# Substitutions in a minibinder against the immunity protein Imm1

The surface covered by the binder on Imm1, an immunity protein from Micromonospora, comprised an exposed β-strand, a neighbouring helix and the loop following that helix. The strand offered backbone hydrogen bonds, while the helix and loop presented both nonpolar and charged side chains.

Target sequence: MKTVGFFRELGPEPVEVYAESIHDHLAASPLPDATLVTRYLRDGHGLIDVMGAERDVLGSGRFLVGGASVMTDGTWLWRDDLQFYLATYHVRLPEEFLALVRANDYQVPDLPIEELRAASKEAMRILGYHQAPFPPPP

Starting 64-residue minibinder: DDFFYWAAFELVETDEGLRDYATLGRVDKRTGRVRMIRIHLFGDDFDDDDLARLLAAFRAIYPR

Folding the sequences together gives this model.
């Protein structure tokens, strides 16, 4: 899977996926199809639910409940707060991602349960959520 | 130790059918603040490897 919407300001260190700054990806104006793309991002398959509020890193003073939650369409992986940054700040998305969304007529594909299971495990690996060798707690 | 942890397996009816989850929660004993994450299992058995991944995800998301 490929990643979109994992910006340095949003993530804990030191996951490579969070390498780029959100400030380098701001467009001057919304996409012509921004509402449809935003809905696609909202409708993604949930893989990891993160309970809690995420602060808007671009300074609106808003909090985004569940913003760090992780979503997929089977090909791309994104945070649930990406829809907010697209709708509010016109965050630029990769052209390859937009091409896929448009080719799907803005509908997140239904996936077999086996593909969702595999996607959940791959997402954990991509995000660096794997067992580290730690001594047991005393 | 300033935290209380719990883990749970959950089976939930959703718009997309029956779904199962593994949940890890943490309560700060001093403040009562709750942090919680949930992994979608999609019919996988919950085992020690799933718990380890849940802990790793939790520590990455909430390092303090």

All structures and outcomes were computed, each effect being judged from a model's assessment of the predicted interface with no experiment behind it.

Initially, M36, R38 and H40 in the binder's third strand paired with the backbone of target M51, D49 and L47. In the following loop, binder F42 lay among target L47, I113, L116, R117 and S120, while the binder's helix rested on target Y129. Each mutant was compared with the baseline, the best design up to that point, and all substitutions were in the binder.

## 1. Positions 39 and 59

With I to M at position 39 and R to W at position 59, computed binding went down. The binder adopted a different pose, in which strand residue 39 lost its packing on target M124, and helix residue 59, previously without a lasting contact, met target P136 and P137. Either substitution could have been responsible, and neither was kept.

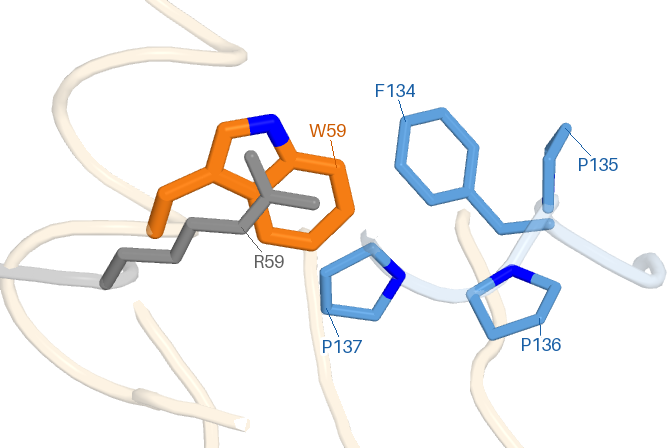
R to W at position 59 near target F134 to P137, with the old binder laid onto the new pose (old side chain gray, new orange, target residues blue). Each close-up shows one of several predicted models, with close polar atoms joined by dashes; some don't hold up in repeat predictions, and the text doesn't count them.

## 2. Positions 44, 53 and 62

Combining D to W at position 44, R to W at position 53 and Y to L at position 62 left computed binding about level. Loop residue 44 exchanged its salt bridge to target K121 for packing and stayed against target R117. As the pose shifted, residue 53 left target M124 and residue 62 left target V50 and M51. Gains and losses may have cancelled, and the baseline stood.

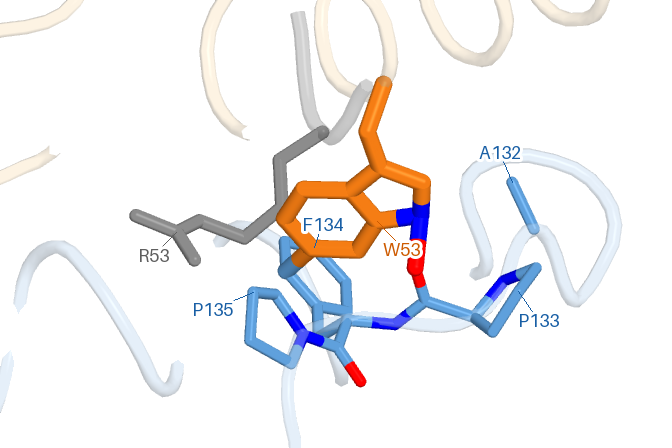
R to W at position 53 near target A132 to P135, with the old binder laid onto the new pose.

## 3. Positions 39, 42 and 52

The mutant carrying I to M at position 39, F to H at position 42 and A to S at position 52 came out far behind in the prediction and was discarded. It could not be placed reliably on the target. A smaller, polar histidine plausibly suited the largely nonpolar pocket around binder F42 poorly, although the other substitutions may have contributed.

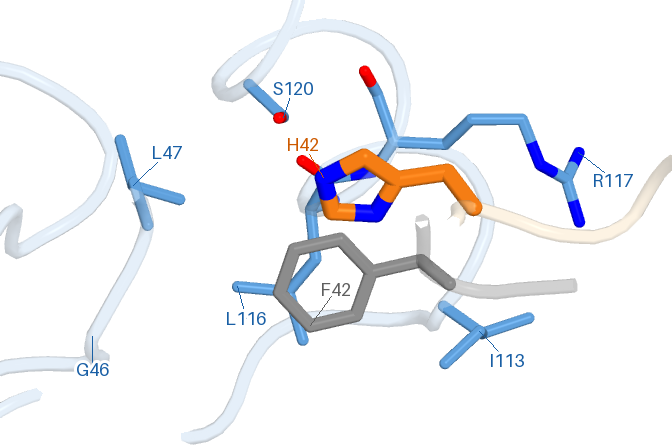
F to H at position 42 among target L47, I113, L116, R117 and S120, with the mutant laid onto the earlier pose.

## 4. Position 38

R to A at position 38 sent computed binding sharply down. The arginine had paired with the backbone of target D49, packed against that residue and formed a salt bridge with it. Alanine can still make backbone hydrogen bonds, yet no dependable pose emerged, suggesting that the long, charged side chain helped to seat the strand. Arginine was retained.

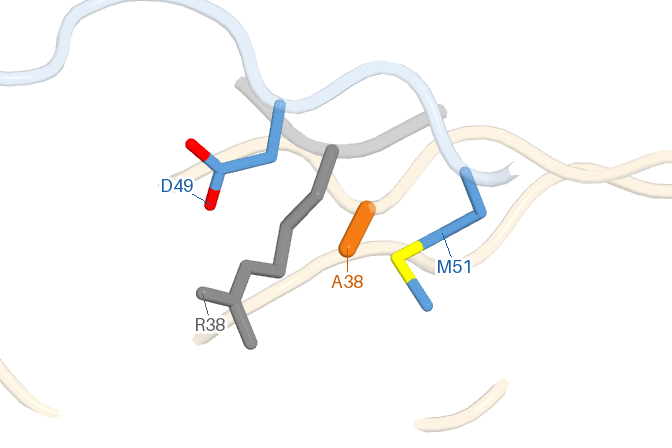
R to A at position 38 beside target D49 and M51, with the mutant laid onto the earlier pose.

## 5. Position 53

After R to K at position 53, computed binding was essentially unchanged. This helix residue now touched target H130 instead of M124. One long, positive side chain apparently served as well as the other, and the starting design remained the baseline.

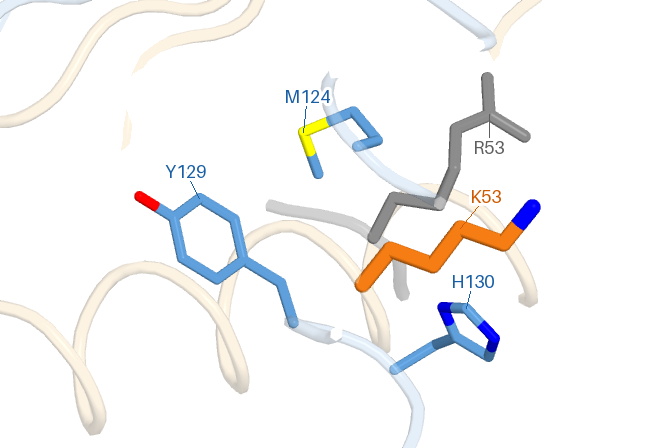
R to K at position 53 near target M124, Y129 and H130.

## 6. Positions 39, 40 and 42

Together, I to R at position 39, H to D at position 40 and F to L at position 42 put the design far behind in the prediction. No trustworthy complex was obtained, and the mutant was dropped. Possible causes, not separable here, were a charge facing nonpolar target M124, an acid beside target D49, and less bulk in the pocket that binder F42 had filled.

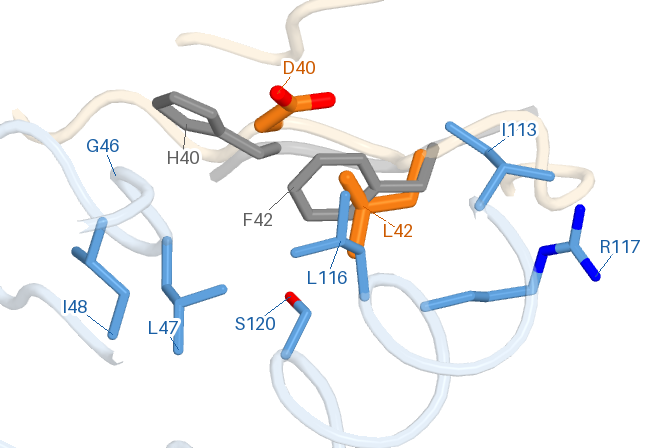
H to D at position 40 and F to L at position 42 near target G46 to I48, I113, L116, R117 and S120, with the mutant laid onto the earlier pose.

## 7. Positions 27 and 37

The mutant carrying V to T at position 27 and I to V at position 37 came out ahead in the prediction and became the baseline. Residue 27, in the second strand, made no consistent target contact in either form. Residue 37 gave up packing on target V50 and only grazed I48 and D49, while binder I39 gained target I48. The smaller valine may have let the strands settle together, but its effect was not isolated.

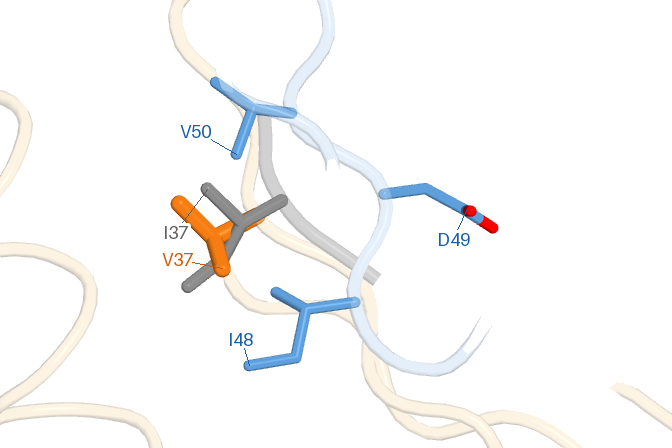
I to V at position 37 beside target I48, D49 and V50.

## 8. Positions 40 and 62

With H to Y at position 40 and Y to F at position 62, computed binding went down. Binder Y40 preserved most of the histidine's interactions but lacked its hydrogen bond to the backbone of target G46. Residue 62 stayed on target V50 and added G52. These modest differences did not clearly explain the decline, and the pair was set aside.

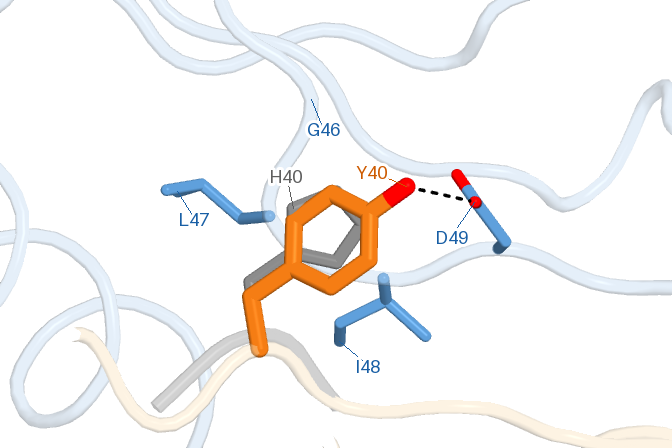
H to Y at position 40 beside target G46 to D49.

## 9. Positions 37, 41 and 57

Substituting V to L at position 37, L to V at position 41 and A to Q at position 57 drove computed binding far down. The binder sat differently: L37 met target M51, loop residue 41 lost its light touch on target R117, and helix residue 57 left target Y129. The cause could not be assigned, and the baseline stood.

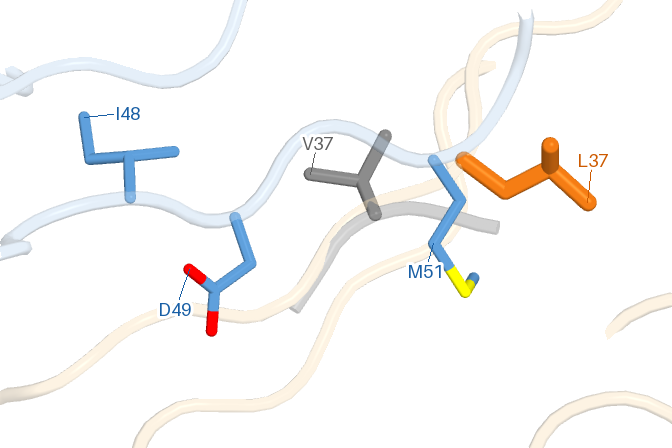
V to L at position 37 near target I48, D49 and M51.

## 10. Position 57

A to R at position 57 came out far ahead in the prediction and was carried forward. Like alanine, arginine packed against target Y129, but it also reached the backbone of target G128 with a hydrogen bond. The pose shifted, bringing binder L24, V37 and R38 against target Y129, V50 and M51, respectively.

Binder R38 lost its salt bridge to target D49, and binder R53 and A56 lost contact with target H130 and Y129. The benefit may therefore have come from reseating the binder as much as from the new hydrogen bond.

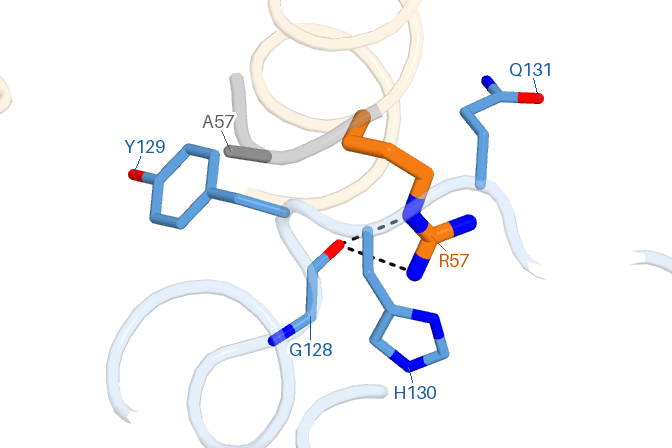
A to R at position 57 beside target G128 to Q131, with the old binder laid onto the new pose.

## 11. Positions 41 and 43

L to D at position 41 with G to V at position 43 brought computed binding steeply down. Both loop residues had only brushed target R117, and neither held a contact in the different pose that resulted. Because they flanked binder F42, the original residues may have mattered for the loop's shape, and both were retained.

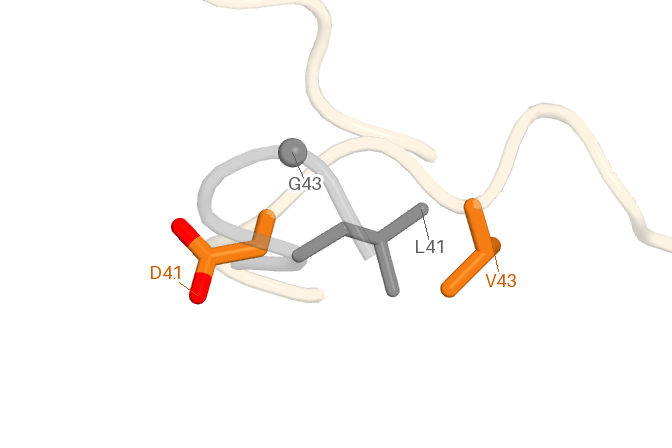
L to D at position 41 and G to V at position 43, with the old binder laid onto the new pose and no target residue close enough to draw.

## 12. Positions 37 and 41

Pairing V to T at position 37 with L to F at position 41 left the mutant far behind in the prediction, and it was discarded. In an altered pose, residue 37 moved from target V50 to M51, and residue 41 no longer grazed target R117. Added polarity in the strand or added bulk in the loop could have disturbed the fit.

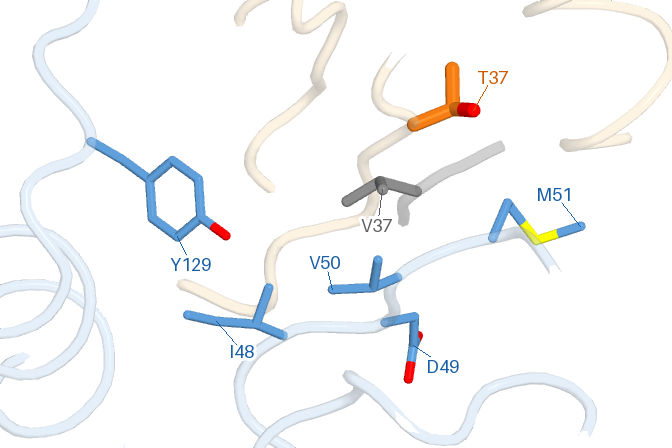
V to T at position 37 near target I48 to M51 and Y129.

## 13. Positions 39, 54 and 57

After I to V at position 39, L to M at position 54 and R to Q at position 57, computed binding went down. Residues 39 and 54 both lost target Y129, while Q57 touched target Y129 and Q131 without bonding to G128. Thinner packing around target Y129 may have outweighed gains elsewhere, including binder V37 reaching that ring. The baseline was unchanged.

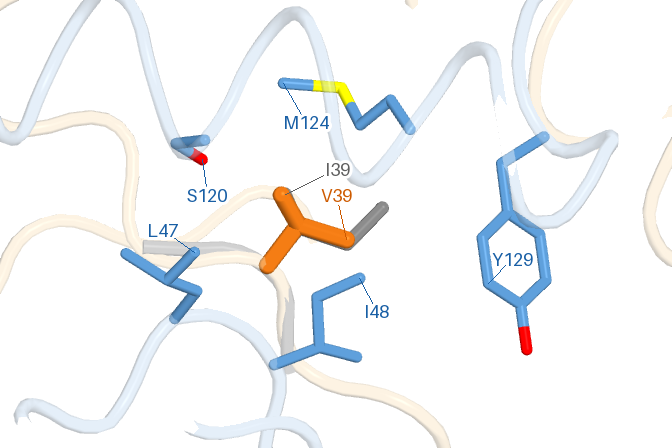
I to V at position 39 among target L47, I48, S120, M124 and Y129.

## 14. Position 40

H to R at position 40 came out about even in the prediction and was not adopted. Arginine kept the backbone's hydrogen bonds to target L47 and S120, and bonded to the backbone of target G46 instead of to D49, which binder Y21 now engaged. Histidine itself thus appeared replaceable.

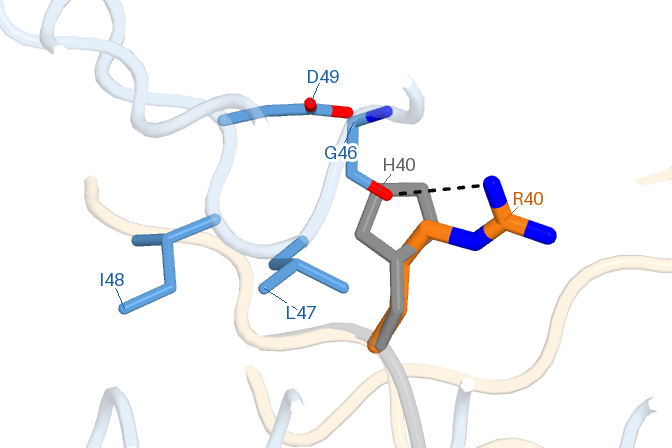
H to R at position 40 beside target G46 to D49.

## 15. Positions 36, 38 and 41

The combination of M to R at position 36, R to A at position 38 and L to A at position 41 fell far behind in the prediction and was dropped. Binder M36 and R38 had both lain against target M51, but the mutant could not be positioned with confidence. This echoed mutant 4, although alanine at position 38 was not isolated here.

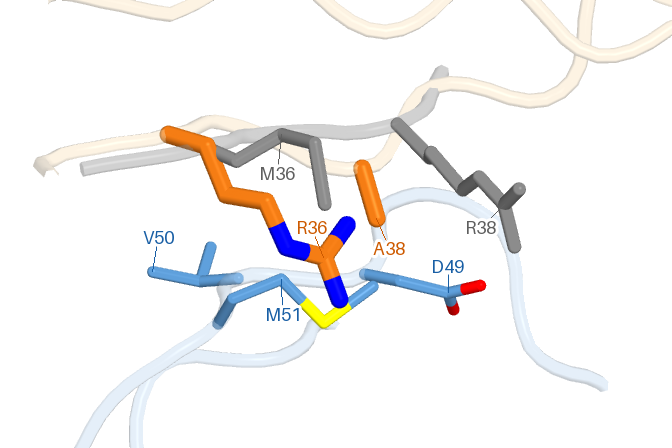
M to R at position 36 and R to A at position 38 beside target D49 to M51, with the mutant laid onto the earlier pose.

## 16. Positions 6, 36 and 57

With W to F at position 6, M to E at position 36 and R to A at position 57, computed binding went up, giving a new baseline. Residue 6, in the first strand, had no stable target contact before or after. Binder E36 kept methionine's backbone pairing and packing with target M51, and A57 stayed on target Y129 without the bond to G128.

Target D49 lost its hydrogen bond to binder H40 but gained one from binder Y21 and a salt bridge from binder R19. This rearrangement may have helped, though no single substitution could be credited.

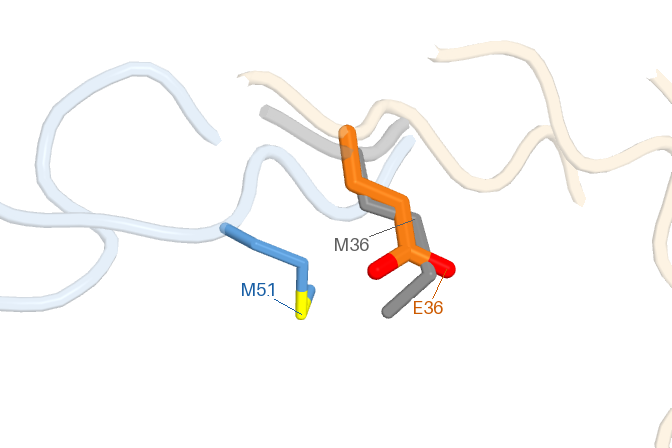
M to E at position 36 beside target M51.

## The resulting design and the target's preferences

Mutant 16 was the best overall and came out far ahead of the start in the prediction, with a confidently modelled interface. It carried W to F at position 6, V to T at position 27, M to E at position 36 and I to V at position 37.

Final sequence: DDFFYFAAFELVETDEGLRDYATLGRTDKRTGRVREVRIHLFGDDFDDDDLARLLAAFRAIYPR

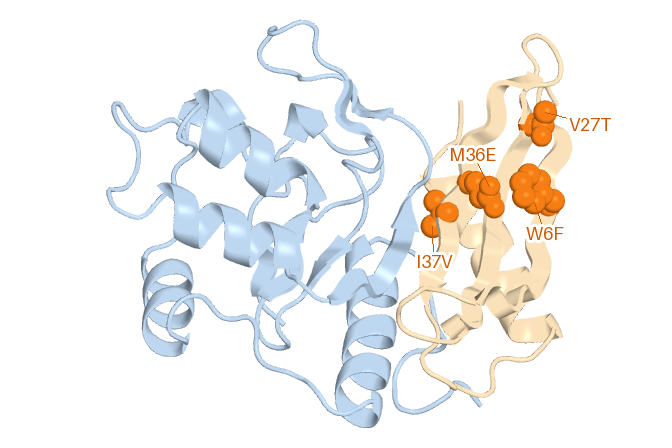
The whole final complex, with the target pale blue, the binder pale orange and side chains differing from the start as orange spheres.

The predictions favored a binder strand paired with target M51, D49 and L47 through positions 36, 38 and 40. Position 36 accommodated methionine or glutamate, position 38 favored arginine, and position 40 accepted histidine or arginine. Between them, branched nonpolar side chains fared best: V37 against target V50, and I39 against target I48, M124 and Y129.

The favored design also placed aromatic F42 between the target's strand and helix, acidic D44 beside target K121, and R19 and Y21 as polar partners for target D49. Nonpolar binder residues L24, L54, A57, F58 and I61 surrounded target Y129. Arginine at position 57 greatly raised computed binding in one background but was dispensable in another.

The clearest substitution to avoid was alanine at position 38. On the weaker evidence of combined substitutions, the predictions also disfavored replacing I39 or F42, putting leucine or threonine at position 37, and altering loop residues L41 and G43.